A tyrosine lodged between two cysteines marked one edge of the site we were following. It belonged to the target, a thioredoxin-like fold domain-containing protein from Pseudomonadota, and its partner was a minibinder of 83 residues. Every structure here was computed, and every effect came from comparing modelled interfaces, so nothing was measured.

The target: MMKYIRSGLFALCIWMLSGLAVANPNIVSFAKNLHADAQLARQKGVPVLIIFTSLDCGYCERVMKDYLIPMQHNPDSAKKVLIRRVEISSDKPLIGFDGKQITSQQYAALMKIKLTPTIIVFTPDGMPAGDPLVGLGPEDYYGGYLDAAIDAGLTKMRPAAH

The starting binder: MRLRYRSRRGKLEFEFQMTYRRGDREIPVTVYVYYDDDDDGGPEDDIEIEADDEDLDPDDLEDIFEDAERMARRYVRFERRLR

Folding the sequences together gives this model.
Amino acid sequence: MMKYIRSGLFALCIWMLSGLAVANPNIVSFAKNLHADAQLARQKGVPVLIIFTSLDCGYCERVMKDYLIPMQHNPDSAKKVLIRRVEISSDKPLIGFDGKQITSQQYAALMKIKLTPTIIVFTPDGMPAGDPLVGLGPEDYYGGYLDAAIDAGLTKMRPAAH
Amino acid sequence: MRLRYRSRRGKLEFEFQMTYRRGDREIPVTVYVYYDDDDDGGPEDDIEIEADDEDLDPDDLEDIFEDAERMARRYVRFERRLR
């Protein structure tokens, strides 16, 4: 009589695959798995923005506080880009865009990052969509340059996203 | 002490604030960029580098200058597109 333990239980297991937590918009999340981030970015039709930071970097904190965190709170900008942080001195594990494990420090070294903050916008294939945005620029102009970098990444997504 | 690398002139200023990492040290750097709107040619943007650390050597300054020059060209191209 116990032949009914049933196909319905298999359906519950499938639902668990989508259980990634919603990112906290009050922080810029550290990258842990850029391969998974790229898959999510591809699904949303958006680029991946990485801010490279160093430990004692007041300018990095200003870029995150004054530009990136507000963008995560604004629905119009939050839908355009996936934002991640890489600490250039960290030996914490990071899965790269290619799915291989390295450290955050090794990834920053591959990208030749010696100046922080540095922002690079990537297409989901792990290629830079444009030149790095290095340093914190003038307050009247920096937001516009940041928006232009993101829009350049979106332009490279356009045939697939729209 | 501040280190300055600078050629000449420019009517429009941009400045970039960054931290340069050398080994375990993190050195605050300000880069000043001057350019002339009437100049239609290449690398005529003047760059001045100020750092609060005497220990920057020529290789450090070359690293900073390379990124600063690239950013200066990017901002000049961006400004010209807005006009």

That tyrosine was the target's Tyr59. The binder's first strand ran past it, making backbone hydrogen bonds to the target's Lys114, Thr116 and Leu136, while the binder's helix reached across to the target's Tyr141 and Tyr145. Each round was compared with the template, the best design up to that point.

We began with Y20F, on the first strand, where the binder's Tyr20 rested against the target's Lys114 and Leu115. The variant ranked about the same, and the template stayed. Phenylalanine kept both neighbors, which suggested that the hydroxyl contributed little.

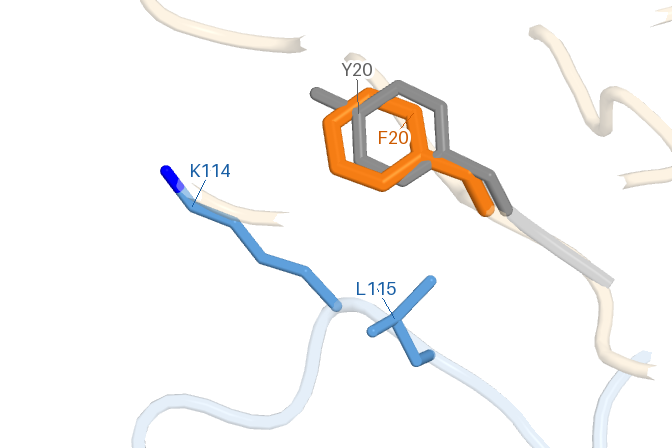
Y20F beside the target's Lys114 and Leu115, with the old side chain gray, the new one orange and target residues blue. Only one of the repeated predictions is pictured each time, with dashes for its possible hydrogen bonds; the text goes by what most predictions agree on, which may be fewer bonds.

Next came Q17L. On the same strand, Gln17 lay against the target's Tyr59, hydrogen-bonded to Arg62 and paired its backbone with Leu136. Predicted affinity rose, and this became the template. Leucine gave up the bond to Arg62 but kept the backbone pairing and nestled against both Tyr59 and Leu136. Covering those hydrophobic side chains was probably worth more than the polar link.

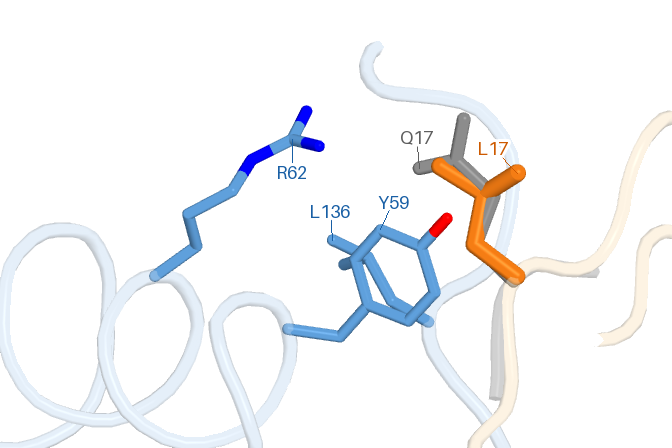
Q17L with the target's Tyr59, Arg62 and Leu136.

One position along, M18Y replaced a methionine touching the target's Leu115, Val134 and Gly135. The calculation strongly disfavored it, and it was dropped. The model could no longer place the binder reliably, perhaps because a rigid, polar-tipped ring could not fit where flexible methionine had.

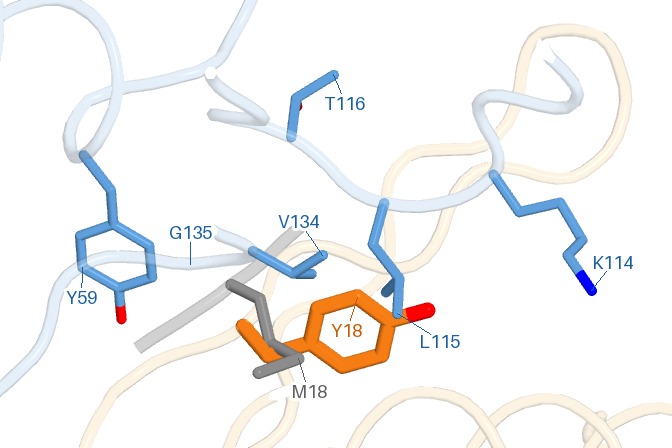
M18Y overlaid on the earlier pose, with the target's Tyr59, Leu115, Val134 and Gly135.

T19V changed a strand threonine whose link to the target was a backbone hydrogen bond with Thr116. It ranked better and was carried forward. Valine preserved that bond and added contact with the target's Cys57 and Tyr59, although the binder's Glu26 eased away from Ser54 and Leu55. Exchanging a hydroxyl for a methyl likely suited this nonpolar patch while keeping the branched shape that strands prefer.

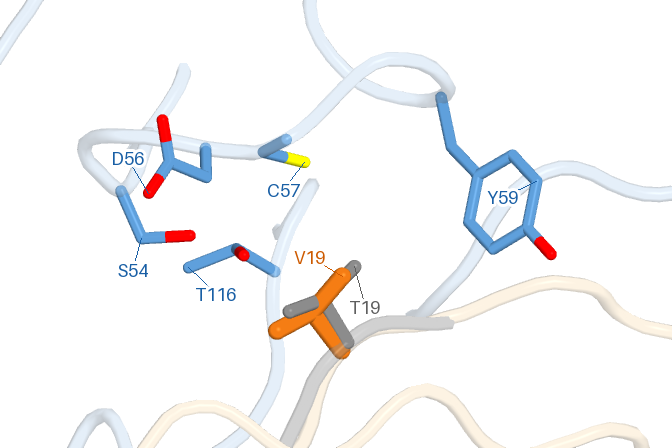
T19V with the target's Cys57, Tyr59 and Thr116.

The following round was R25Q+F78W. Arg25, on the second strand, had no lasting contact with the target, while Phe78, on the helix, leaned on the target's Tyr141, Gly144 and Tyr145. The pair was favored by the calculation, and both entered the template. Gln25 remained clear of the interface, Trp78 covered Gly144, Tyr145 and Ala148, and the binder's Glu26 regained its lost contacts. A broad ring plausibly suited the space above a glycine and an alanine, but neither substitution was tested alone.

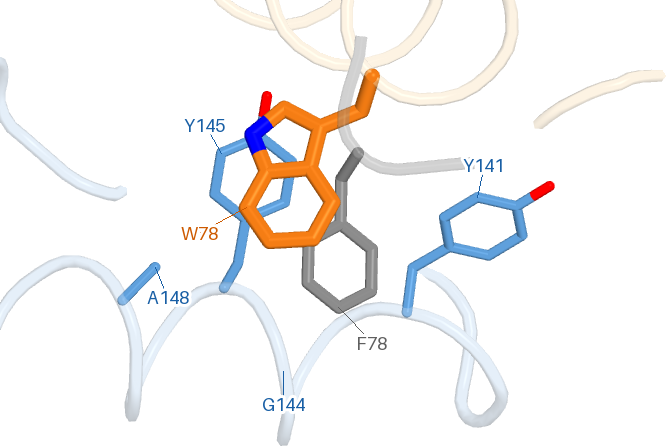
F78W with the target's Tyr141, Gly144, Tyr145 and Ala148.

Then came V19W+P28L+W78V. Val19 sat against the target's Cys57 and Tyr59, Pro28 on the second strand grazed Tyr59, and Trp78 lay over Gly144, Tyr145 and Ala148. Predicted affinity fell sharply, so the template stood. No dependable pose emerged. Crowding near the cysteine and lost coverage of the target's helix were both possible causes.

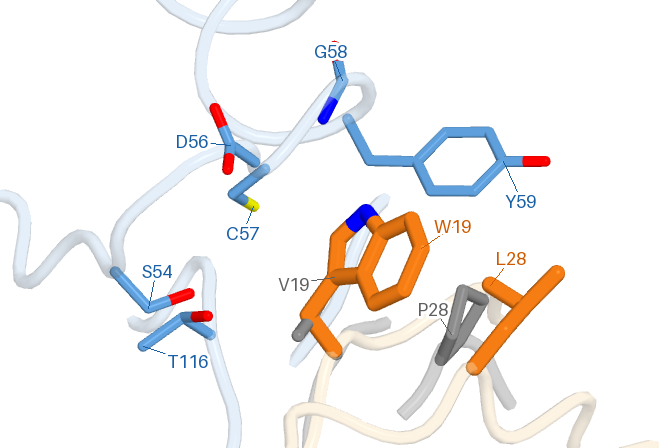
V19W+P28L near the target's Cys57 and Tyr59.

In E15Q+Y75I, the strand's Glu15 had only brushed the target's Leu136, Gly137 and Pro138. The helix's Tyr75 had contacted Pro138, Tyr141 and Tyr145, with a backbone-mediated hydrogen bond to Tyr145. This design ranked far worse and was set aside. Its placement was uncertain, and although removing a ring from an aromatic cluster could have been costly, the change at position 15 could also have been responsible.

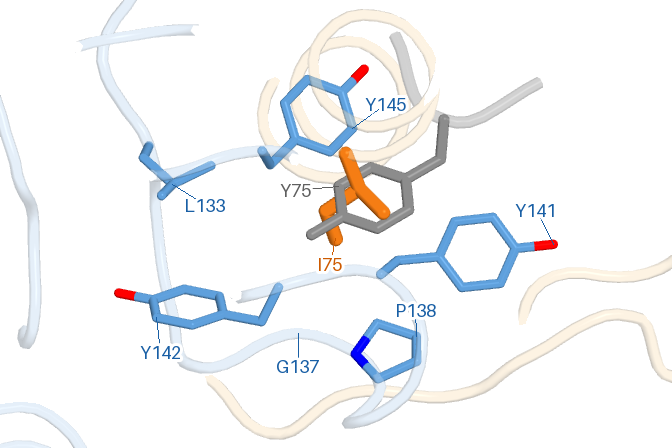
Y75I overlaid on the earlier pose, with the target's Pro138, Tyr141 and Tyr145.

Y20N+D63N+Y75R altered that same Tyr75, along with Tyr20, next to the target's Lys114 and Leu115, and the helix's Asp63, which formed a salt bridge with Lys114. The combination was heavily disfavored by the calculation, leaving the template as it was. No convincing complex formed in the model. Two rings and a charge pair had gone at once, and any of those losses might have mattered.

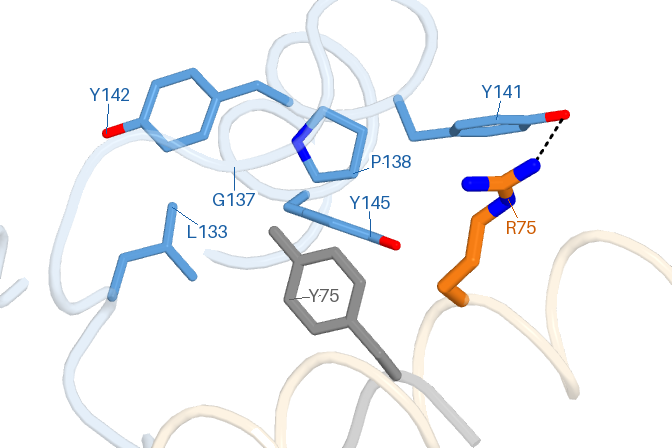
Y75R with the target's Pro138, Tyr141 and Tyr145.

D63Q then changed only the aspartate paired with the target's Lys114. Predicted affinity fell, and Asp63 was retained. Glutamine merely skimmed the target's Lys112, and the binder's Met71 lost touch with Val134. New salt bridges, from the binder's Asp60 to Lys114 and its Arg74 to Asp131, apparently did not compensate, suggesting that the placement of the negative charge mattered.

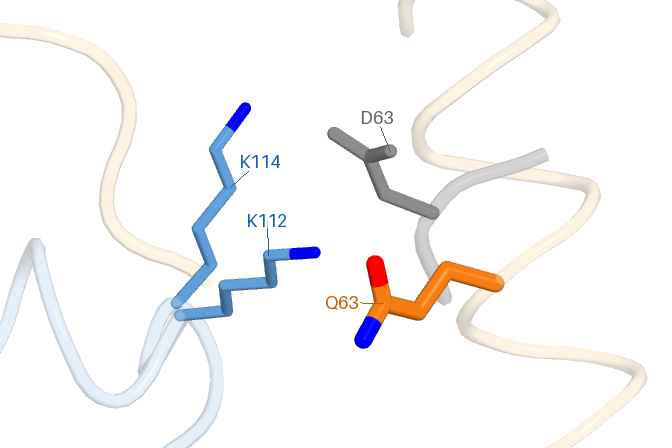
D63Q with the target's Lys112 and Lys114.

We returned to the first strand with F14W+V19L+Y20H. Phe14 had met the target's Pro138 and Tyr141, Val19 its Cys57 and Tyr59, and Tyr20 its Lys114 and Leu115. The result ranked much worse and was discarded. The model found no trustworthy arrangement. Extra bulk at 14 or 19, or a more polar ring at 20, could each have disturbed the strand.

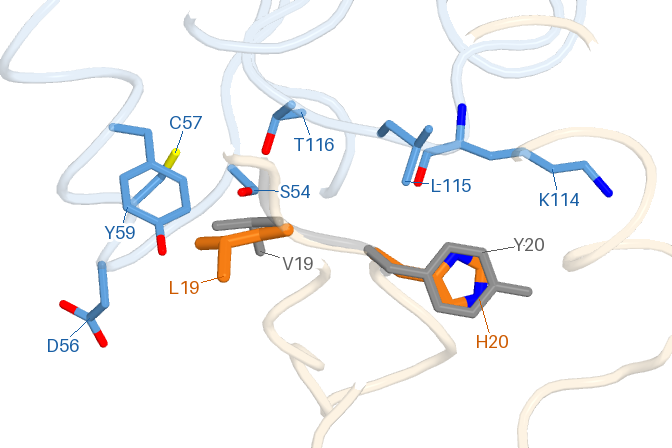
V19L+Y20H with the target's Cys57, Tyr59, Lys114 and Leu115.

E15S came on its own, at the glutamate that lightly touched the target's Leu136, Gly137 and Pro138. Predicted affinity dropped steeply, and the template kept Glu15. The pose became unreliable, which such faint contacts did not explain. This was also a reason not to blame Y75I alone for the earlier E15Q+Y75I result.

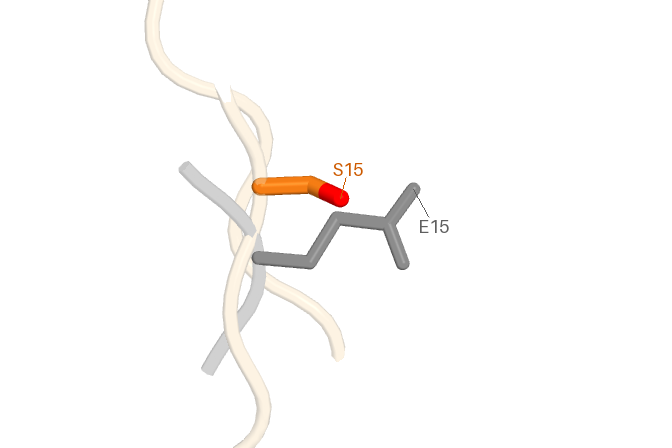
E15S overlaid on the earlier pose, with no target residue close enough to draw.

R2K+F16L+R21L involved a loop arginine with no stable target contact and two residues of the first strand. Phe16 lay on the target's Gly137, while Arg21 touched Ile88 and paired its backbone with Lys114. The calculation favored the set, and all three were kept. Lys2 stayed away from the target, and Leu16 just grazed Leu136 through Pro138. Leu21 held the backbone bond and pressed against both Ile88 and Lys114, while the binder's Tyr75 gained Tyr142 and its Tyr20 lost Lys114. Removing a positive charge beside a lysine and an isoleucine may have helped, though that effect was not isolated.

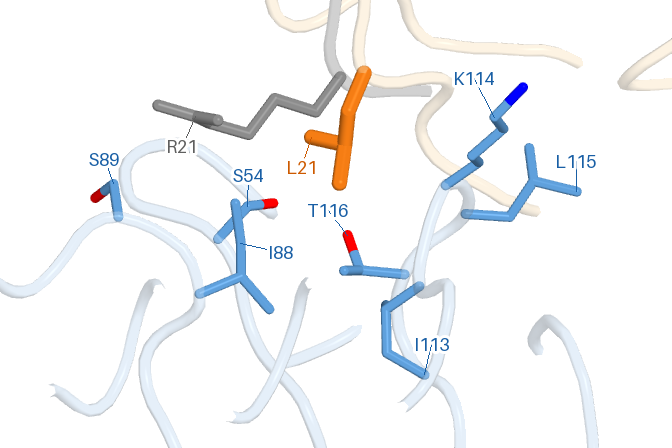
R21L with the target's Ile88 and Lys114.

M1H changed the binder's first residue, which had no persistent contact with the target. Predicted affinity was essentially unchanged, and so was the template. Histidine made no steady contact either, as expected for a position outside the interface.

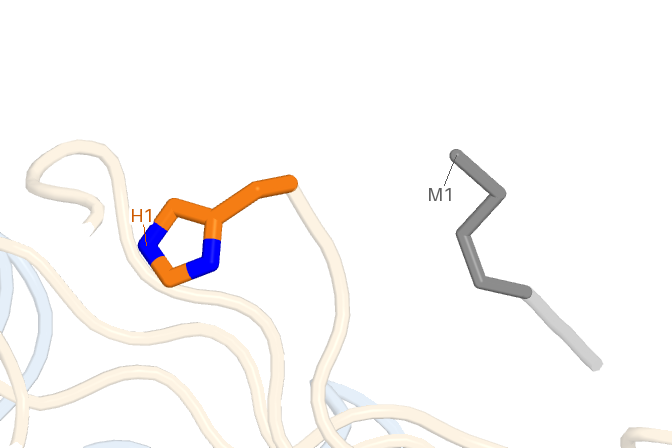
M1H with the old binder overlaid on the new pose, and no target residue close enough to draw.

R74A shortened a helix arginine that touched the target's Asp131 and Tyr145, formed a salt bridge with Asp131 and hydrogen-bonded to the backbone of Pro132. It ranked better and became the template. Alanine kept only Tyr145, and the binder's Met18 slipped off Gly135. But the binder's Arg70, a turn away, now lay against Asp131 and Pro132, and its Asp63 settled against Lys114. The small side chain may have made room for the neighboring arginine to take over.

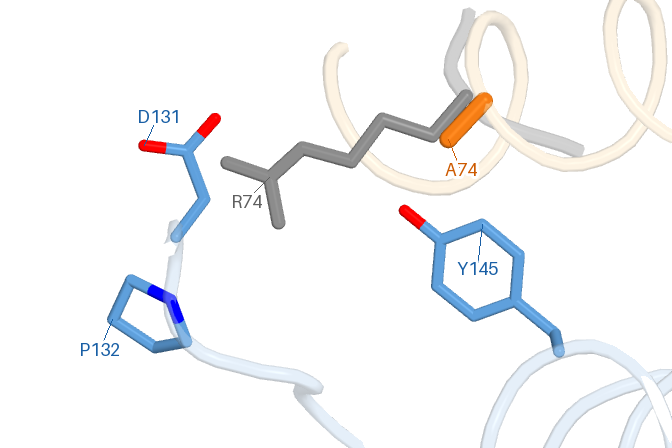
R74A with the target's Asp131, Pro132 and Tyr145.

P28H+R70K+M71Q changed that Arg70, which also hydrogen-bonded to the target's Pro132 backbone, together with Met71, resting on Leu133 and Val134, and Pro28, by then without steady contact. This variant was strongly disfavored by the calculation and was not adopted. Its docking was uncertain. A polar amide on a hydrophobic patch, or the loss of arginine's guanidinium group, might have been the cause, but the proline change could not be excluded.

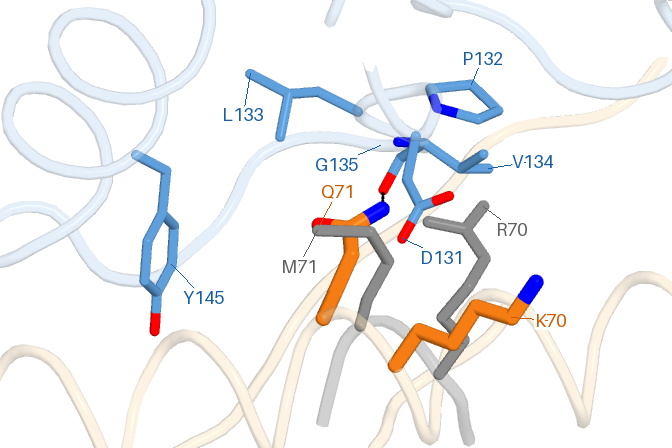
R70K+M71Q with the target's Asp131, Pro132, Leu133 and Val134.

The best design overall therefore carried R2K+F16L+Q17L+T19V+R21L+R25Q+R74A+F78W. It ranked far better than the start, with a confidently predicted interface.

Its sequence: MKLRYRSRRGKLEFELLMVYLRGDQEIPVTVYVYYDDDDDGGPEDDIEIEADDEDLDPDDLEDIFEDAERMARAYVRWERRLR

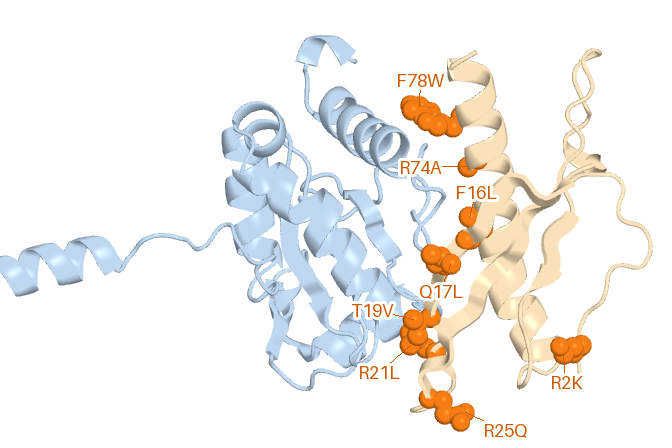
The final complex, with the target pale blue, the binder pale orange and side chains that differ from the start as orange spheres.

So what did this target want? The predictions favored a strand paired with its Lys114, Thr116 and Leu136, presenting modest hydrophobic side chains: leucine at binder position 17 and valine at 19 around Tyr59, and flexible methionine at 18 against Leu115. Tyrosine and phenylalanine served equally at 20, and leucine at 21 was favored as part of a group.

On the binder's helix, the predictions favored aspartate at 63 facing the target's Lys114 and a small residue at 74. The best model also had Arg70 by the target's Asp131, Met71 on Leu133 and Val134, and the rings of Tyr75 and Trp78 around Tyr145, although these were only ever changed in combinations.

The clearest things to avoid, by the calculation, were tyrosine at 18, serine at 15 and glutamine at 63. With less certainty, it also argued against enlarging Val19 or giving up the aromatic ring at 75.